# Designing an antibody against a DUF6922 domain-containing protein

Target, a DUF6922 domain-containing protein from Bacteroidota: MNTSLALRIEKALGLEEGTLMILQVYHEIREEKRKLSRKIKPDLSKLRPALFWDTSFENIDWVKHKLYVIDRVMQRGNEEEKKLINDFYELQEVSELNSIQ

Starting antibody Fv, with each chain numbered sequentially: VH: DVQLQESGPSLVKPSQTLSLTCSVTGDSITRSGWSWIRKFPGNRLEYMGYVNSSGSIYYNPSLKSRISITRDTSKNQYYLDLNSVTTEDTATYYCANLLDNYWGQGTLVTVSA VL: DIVLTQSPATLSVTPGNSVSLSCRASQSVGRSLHWYQQKSHESPRLLIKYASTLESGIPSRFRGRGRGTRFRLSINSVETEDFGMYFCQQRSDSPPTFGGGTKLEIK

The predicted pose of the binder on its target:
């Protein structure tokens, strides 16, 4: 949506100048935040890649594959790895609740 | 959508090499691990091996001396070679991504003189 | 290798009744036990992952339970489309292995 079109629509609808452009910016911010959340990862240096022998460690989607990660780490992880993964997914749950606001 | 498709000959002679291709569309094979699985006529399923995103390979020990799994990332394909086949290698062969639950439709390969 | 033993080998049921299928592992697989359905000339269809989690798109009449070495797949009110082979699979240990299957057939 370009500025000229937004101003004409705002004028025709009796909206304050800039209302539509501001809404578009907030929409774009929400879209970027959604893309960034897909890159959320635990500290990979604290996880042994050998835990994930049946897939690509570097390419695990830590949100989509949560069940796989939890199953593998709780079954075969050491105490540090278990704590890391528990803390990671607890923090993710808090973050998701805050984003709903 | 991710799709997997097996291709290769449906008939192979004993002692020859069975060679299959899995063509992957909708995602890059460098982003996950990709497996070969076969089903024998008696409905027994056997996991054969995989290649992961880094190119690391796993082979089922029962097949280790005969199996080779490779990939071509530029074609987005991965391959199965099974050497020195016998009639006991007659099966339907599947390519799959088990973590993301993608399966090819399967290809029947018959080993016969 | 971890051996998965499925029972019964064949299960005959009248549509509308409920059934339960068993899978027993030779050693603990934790929760890394998955259930597949396979009909003639089709690829395996994942039903239940990680013992009890229903795969997206699978009807809620399918339910999995178990941990360790003993697992069950339940189908409430069997429908005609449910007939076919059912396999359990473990991915806890290398190599991944499958059970021998249970054939679900019309009584």
């Amino acid at each position: 949506m370009n500025t000229s079109l937004a101003l004409r629509i705002e004028k025709a609808l009796g909206l304050e100048e800039g209302t539509l452009m501001i809404l578009q910016v907030y929409h774009e911010i929400r879209e970027e935040k959604r893309k960034l959340s897909r890159k959320i990862k635990p500290d990979l240096s604290k996880l042994r890649p050998a835990l994930f022998w049946d897939t690509s460690f570097e390419n695990i989607d830590w949100v989509k594959h949560k069940l796989y990660v939890i199953d593998r780490v709780m079954q075969r992880g050491n105490e540090e790895e278990k704590k890391l993964i528990n803390d990671f997914y607890e923090l993710q749950e808090v973050s998701e609740l805050n984003s709903i606001q | 959508d991710v799709q997997l498709q097996e291709s290769g000959p449906s008939l192979v002679k004993p002692s020859q090499t069975l060679s299959l291709t899995c063509s992957v569309t909708g995602d890059s094979i460098t982003r996950s691990g990709w497996s070969w699985i076969r089903k024998f006529p008696g409905n027994r399923l056997e996991y054969m091996g995989y290649v992961n995103s880094s190119g690391s390979i796993y082979y089922n020990p029962s097949l280790k001396s005969r199996i080779s799994i490779t990939r071509d990332t530029s074609k987005n394909q991965y391959y199965l070679d099974l050497n020195s086949v016998t009639t006991e290698d007659t099966a339907t062969y599947y390519c799959a991504n088990l973590l993301d639950n993608y399966w090819g439709q399967g290809t029947l390969v018959t080993v016969s003189a | 290798d971890i051996v998965l033993t499925q029972s019964p080998a064949t299960l005959s049921v009248t549509p509308g009744n409920s059934v339960s299928l068993s899978c027993r592992a030779s050693q603990s697989v934790g929760r890394s036990l998955h259930w597949y359905q396979q009909k003639s000339h089709e690829s395996p269809r994942l039903l239940i992952k990680y013992a009890s989690t229903l795969e997206s798109g699978i009807p809620s009449r399918f339910r999995g339970r178990g941990r360790g070495t003993r697992f069950r797949l339940s189908i409430n009110s069997v429908e005609t489309e449910d007939f076919g082979m059912y396999f359990c699979q473990q991915r806890s240990d290398s190599p991944p292995t499958f059970g021998g299957g249970t054939k679900l057939e019309i009584k």

All structures and outcomes here are computed predictions, not experimental measurements.

## Trial 1

What do heavy-chain T30I and N52L do to the starting design?

Result: The modelled interface improves greatly, and this becomes the working design. Heavy-chain N52 only grazes target T55 and S56, whereas leucine packs against D54 and T55 in that loop. Heavy-chain position 30 keeps its backbone hydrogen bond to target N59. The new packing may outweigh lost contacts between heavy-chain Y50 and target D54 and between light-chain S32 and target D71, though neither edit is tested alone.

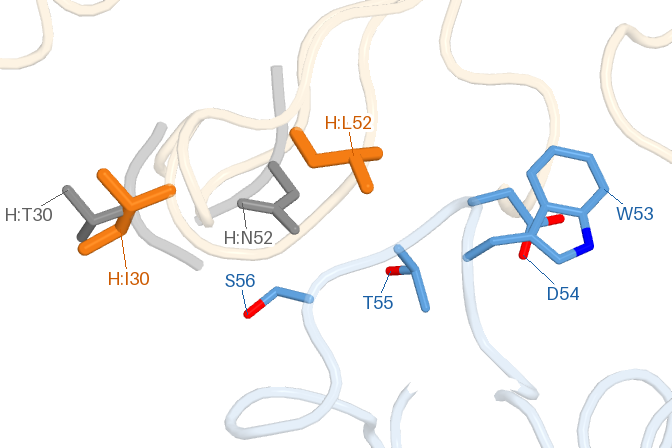
Heavy-chain N52L and T30I near target W53 to S56, with old side chains gray, new ones orange and target residues blue. The close-ups each come from a single predicted structure, whose polar contacts are dashed; the description keeps to bonds found in a majority of the models.

## Trial 2

How do heavy-chain S32F and light-chain S92Y fare?

Result: The variant ranks far lower and is dropped. Light-chain S92 normally hydrogen-bonds to target Q75 and R76, while heavy-chain S32 skims target T55 and S56. The rings may be too bulky, but no reliable pose emerges to show this.

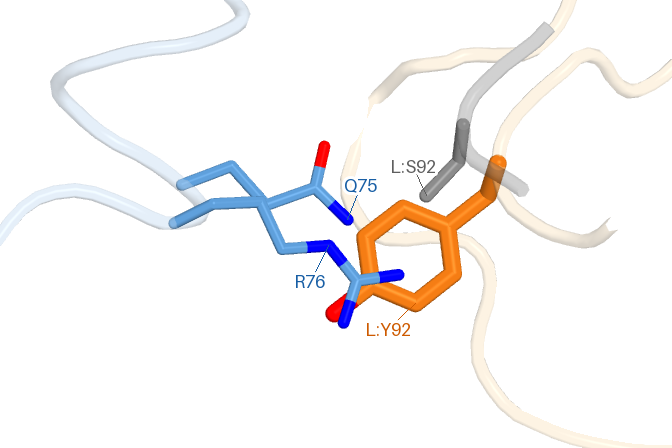
Light-chain S92Y, overlaid on the earlier pose, near target Q75 and R76.

## Trial 3

What follows from heavy-chain R31N and light-chain R31V?

Result: Predicted binding is essentially unchanged, so the working design stays. Old and new residues alike make only glancing contact, the heavy-chain one with target T55, S56 and N59, the light-chain one with target D71. Light-chain S32 gains a hydrogen bond to target D71, without evident net benefit.

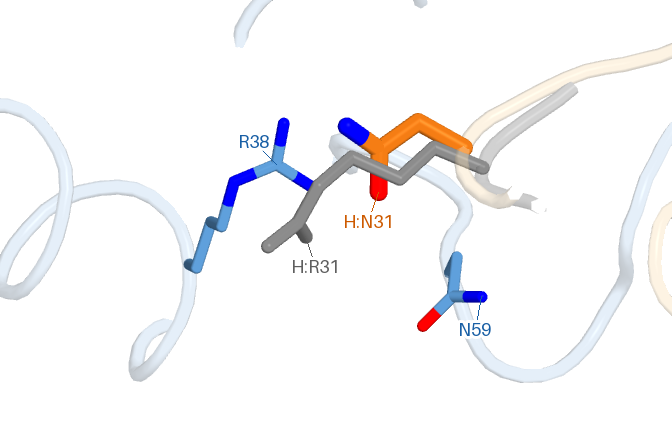
Heavy-chain R31N near target R38 and N59, with the old binder overlaid on the new pose.

## Trial 4

What happens with light-chain Y50R and D93N?

Result: The pair is predicted to impair binding severely and is discarded. In the working design, light-chain Y50 lies against target L67, Y68 and D71, and light-chain D93 forms a salt bridge with target R76. The variant cannot be placed confidently, plausibly because it gives up both the ring and the negative charge.

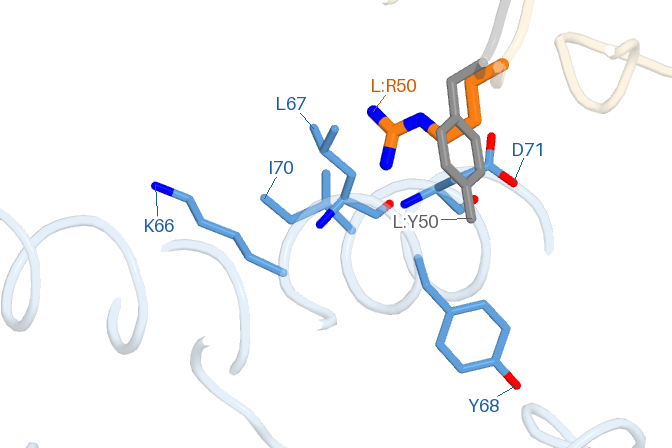
Light-chain Y50R, overlaid on the earlier pose, near target L67, Y68 and D71.

## Trial 5

How does the design respond to heavy-chain D100L and light-chain S94D?

Result: The modelled interface deteriorates sharply, and neither edit is kept. Leucine cannot reproduce heavy-chain D100's salt bridge to target K64 or its side-chain hydrogen bond to target H65. The light-chain edit puts a charge where serine rests against target W53. Either could explain why no dependable pose is found.

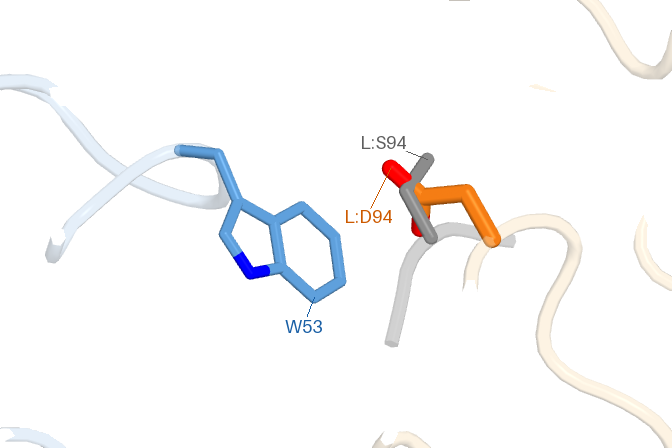
Light-chain S94D, overlaid on the earlier pose, beside target W53.

## Trial 6

What is the effect of light-chain S32R and D93E?

Result: This design ranks much lower and is set aside. Light-chain S32 only brushes target D71, while light-chain D93 pairs with target R76. Both new charges look complementary, so the longer side chains may fit poorly, although the pose is too uncertain to tell.

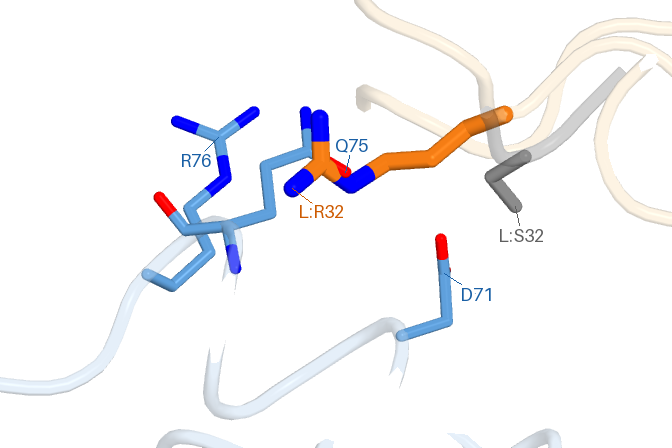
Light-chain S32R, overlaid on the earlier pose, near target D71, Q75 and R76.

## Trial 7

What comes of heavy-chain S32Y and G33Y with light-chain Y50F?

Result: Predicted binding is badly impaired, leaving the working design unchanged. The small heavy-chain residues sit lightly against the target's D54 to S56 stretch, which tyrosines could crowd. Light-chain Y50, which covers target L67, Y68 and D71, loses only its hydroxyl. No trustworthy pose helps separate these effects.

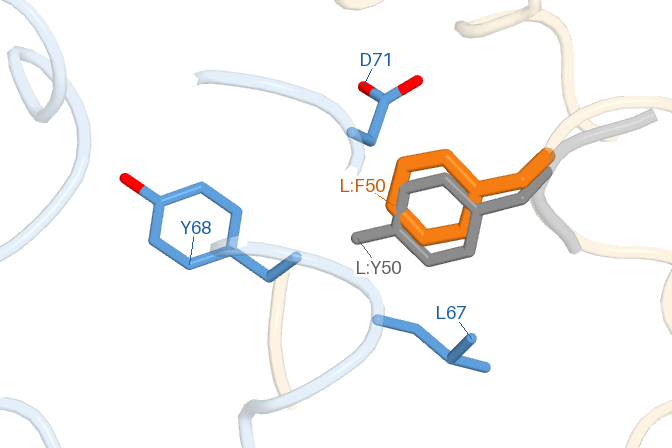
Light-chain Y50F, overlaid on the earlier pose, near target L67, Y68 and D71.

## Trial 8

What if heavy-chain R31N and light-chain R31V are joined by light-chain S94N?

Result: The variant ranks higher, and all three edits carry forward. Light-chain N94 hydrogen-bonds to target W53, where serine simply packed. Both position 31 residues remain peripheral, and those edits were neutral in trial 3, so S94N appears to make the difference. Heavy-chain Y50 regains contact with target D54 and light-chain S32 bonds to target D71, while light-chain P96 leaves target W53.

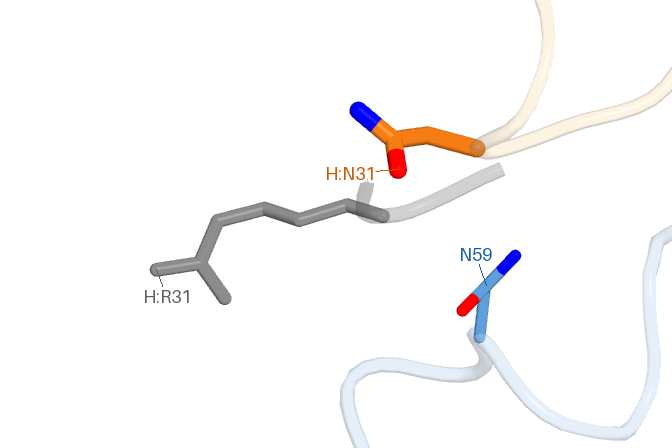
Heavy-chain R31N beside target N59.

## Trial 9

Where do heavy-chain D100G and light-chain R91W lead?

Result: The modelled interface deteriorates greatly, and both are rejected. Glycine loses heavy-chain D100's links to target K64 and H65. Light-chain position 91 trades its backbone hydrogen bond to target R72 for packing against target V94. The antibody adopts a different pose, suggesting that the original CDR3 residues help orient it.

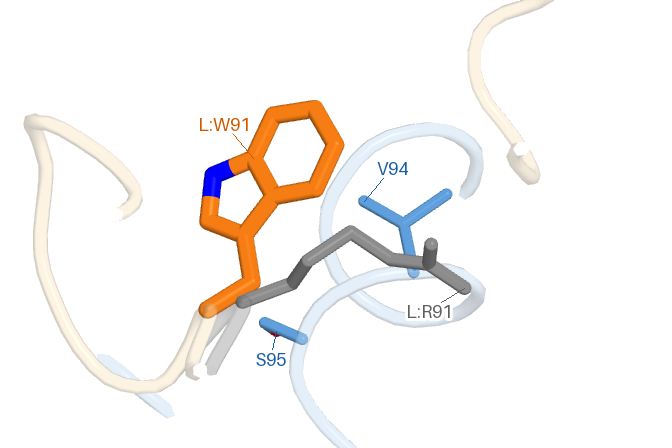
Light-chain R91W near target V94 and S95, with the old binder overlaid on the new pose.

## Trial 10

How do heavy-chain L52D and light-chain S32G affect the design?

Result: They are predicted to impair binding and are not kept. Heavy-chain position 52 still contacts target T55 but loses D54, perhaps through repulsion between aspartates. Light-chain G32 bonds to target D71 through its backbone, and light-chain V31 now packs there too. Target Q75 gains hydrogen bonds to the backbone of light-chain S28 and G30 but loses its bond to light-chain S92.

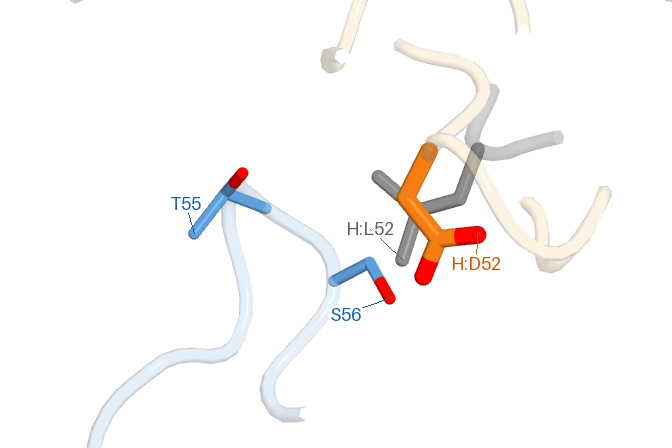
Heavy-chain L52D near target T55 and S56, with the old binder overlaid on the new pose.

## Trial 11

What about heavy-chain Y50D with light-chain Y50F and R91K?

Result: Ranking far lower, this variant is discarded. Heavy-chain Y50 normally packs against target W53 and D54 and bonds to W53's backbone, a role that a short, charged aspartate is unlikely to fill. The light-chain edits, facing the target helix from L67 to R72, are chemically milder, but without a credible pose they cannot be cleared.

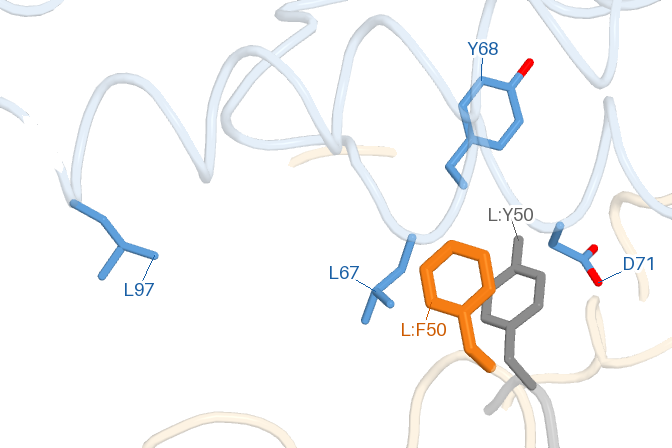
Light-chain Y50F with target L67, Y68, D71 and L97.

## Trial 12

What do heavy-chain I57T and light-chain G30S change?

Result: The modelled interface improves, giving a new working design. Light-chain S30 packs against target Q75, where glycine had no stable contact. Heavy-chain position 57 makes no consistent contact before or after. The serine is the more visible explanation, although the threonine could act indirectly.

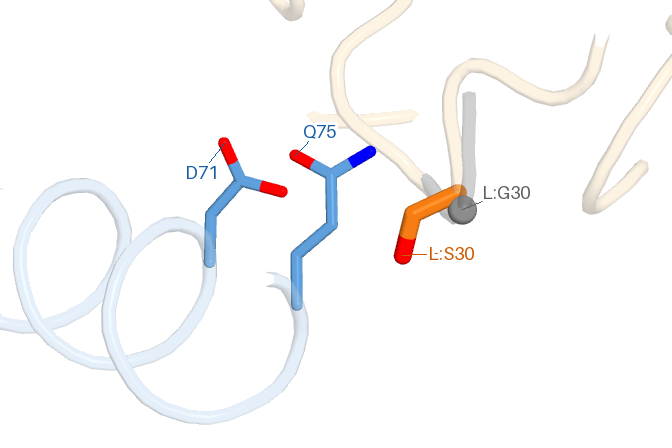
Light-chain G30S near target D71 and Q75.

## Trial 13

How do light-chain V31E and Y50T perform?

Result: They are predicted to impair binding greatly, so the working design stands. Threonine probably cannot span target L67, Y68 and D71 as the tyrosine does. Glutamate also brings a like charge near target D71, which valine hardly touches. Both explanations are tentative because the pose is unresolved.

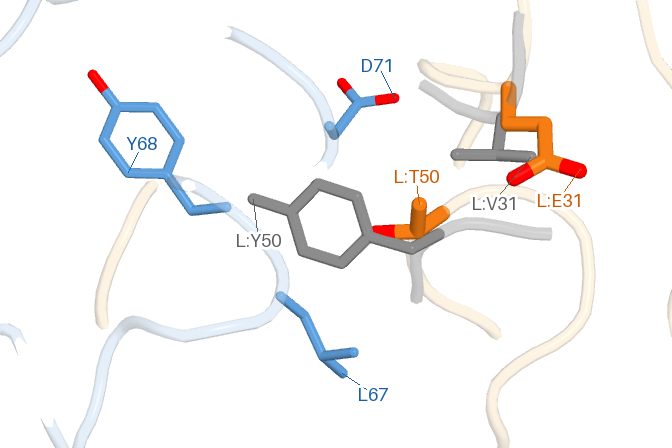
Light-chain Y50T and V31E near target L67, Y68 and D71.

## Trial 14

What happens when heavy-chain G33S accompanies heavy-chain L52E?

Result: The design ranks lower and is dropped. Serine gains a hydrogen bond to the backbone of target D54, but glutamate shifts leucine's packing from target D54 and T55 to T55 and S56. Heavy-chain I30 loses its bond to target N59, and heavy-chain Y50 and L99 stop packing against target W53 and T55, respectively. The added bond apparently cannot offset this looser fit.

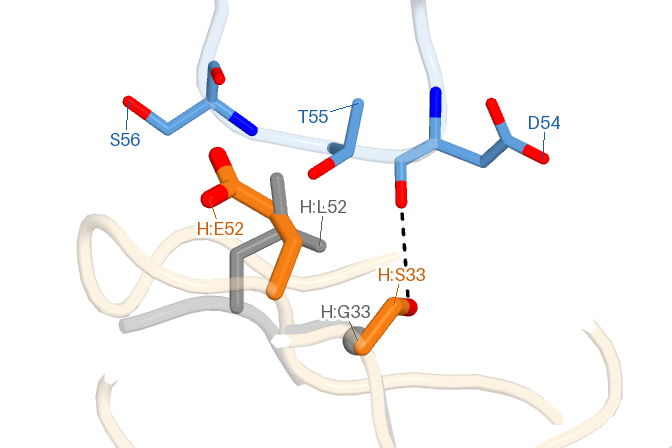
Heavy-chain L52E and G33S near target D54, T55 and S56, with the old binder overlaid on the new pose.

## Trial 15

What results from heavy-chain L52N and light-chain S92F?

Result: The modelled interface deteriorates steeply, and neither is retained. Asparagine exchanges leucine's packing against target D54 and T55 for a bond to the backbone of target W53. Phenylalanine touches target Q75 but cannot hydrogen-bond to it as serine does. Heavy-chain S53 gains packing against target S56, yet light-chain S32 and R91 lose their bonds to target D71 and R72, so losses on both chains may contribute.

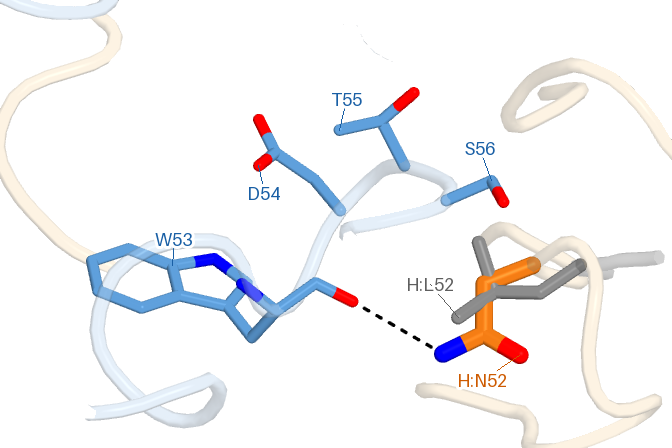
Heavy-chain L52N beside target W53, D54, T55 and S56.

## Trial 16

How do heavy-chain I30T and N31T fare with light-chain S92F?

Result: The combination ranks far lower and is not adopted. Heavy-chain position 30 keeps its backbone bond to target N59, and position 31 stays marginal. Light-chain F92 retains the backbone bond to target R76 but again replaces the hydrogen bond to target Q75 with packing. That makes S92F a likely cause, though it is never isolated.

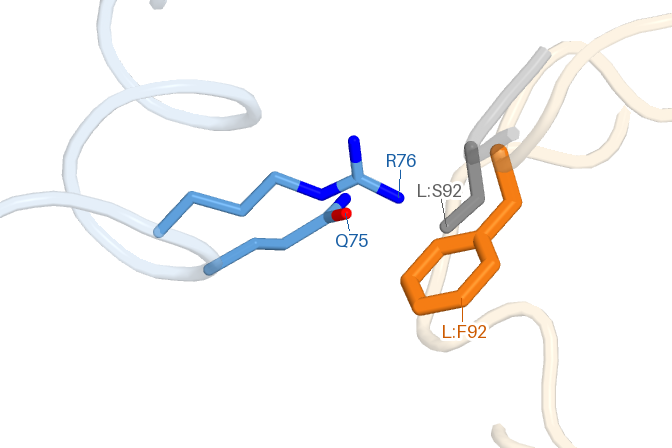
Light-chain S92F beside target Q75 and R76.

## What the target wants from a binder

The best design comes from trial 12. It carries heavy-chain T30I, R31N, N52L and I57T with light-chain G30S, R31V and S94N. It ranks far higher than the start, and its interface is predicted with moderate confidence.

Final sequence: VH: DVQLQESGPSLVKPSQTLSLTCSVTGDSIINSGWSWIRKFPGNRLEYMGYVLSSGSTYYNPSLKSRISITRDTSKNQYYLDLNSVTTEDTATYYCANLLDNYWGQGTLVTVSA VL: DIVLTQSPATLSVTPGNSVSLSCRASQSVSVSLHWYQQKSHESPRLLIKYASTLESGIPSRFRGRGRGTRFRLSINSVETEDFGMYFCQQRSDNPPTFGGGTKLEIK

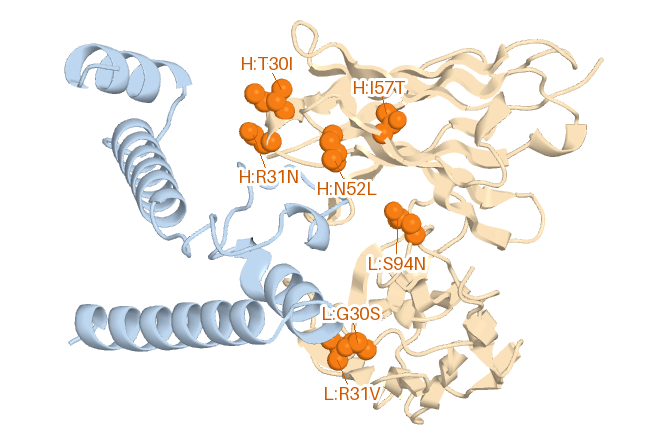
The final complex, with the target pale blue, the binder pale orange and side chains that differ from the start as orange spheres.

Along the target's W53 to N59 loop, the predictions favor aromatic heavy-chain Y50 and nonpolar L52, supported by hydrogen bonds from heavy-chain S53 and the I30 backbone. They also favor asparagine at light-chain 94, although its bond to target W53 is not among the final model's main contacts.

On the target's helical surface, they favor broad packing by heavy-chain L99 and light-chain Y50 around target Y68, with light-chain T53 against target L67. Aspartates at heavy-chain 100 and light-chain 93 pair with target K64 and R76. Small, polar serines at light-chain 30, 32 and 92 meet target D71 and Q75, while the light-chain R91 backbone bonds to target R72.

The predictions argue against polar or acidic residues at heavy-chain 52, bulky ones at light-chain 92 or either chain's position 32, and replacing those tyrosines or aspartates. These edits were all tried alongside others, so each warning is an inference from combined changes.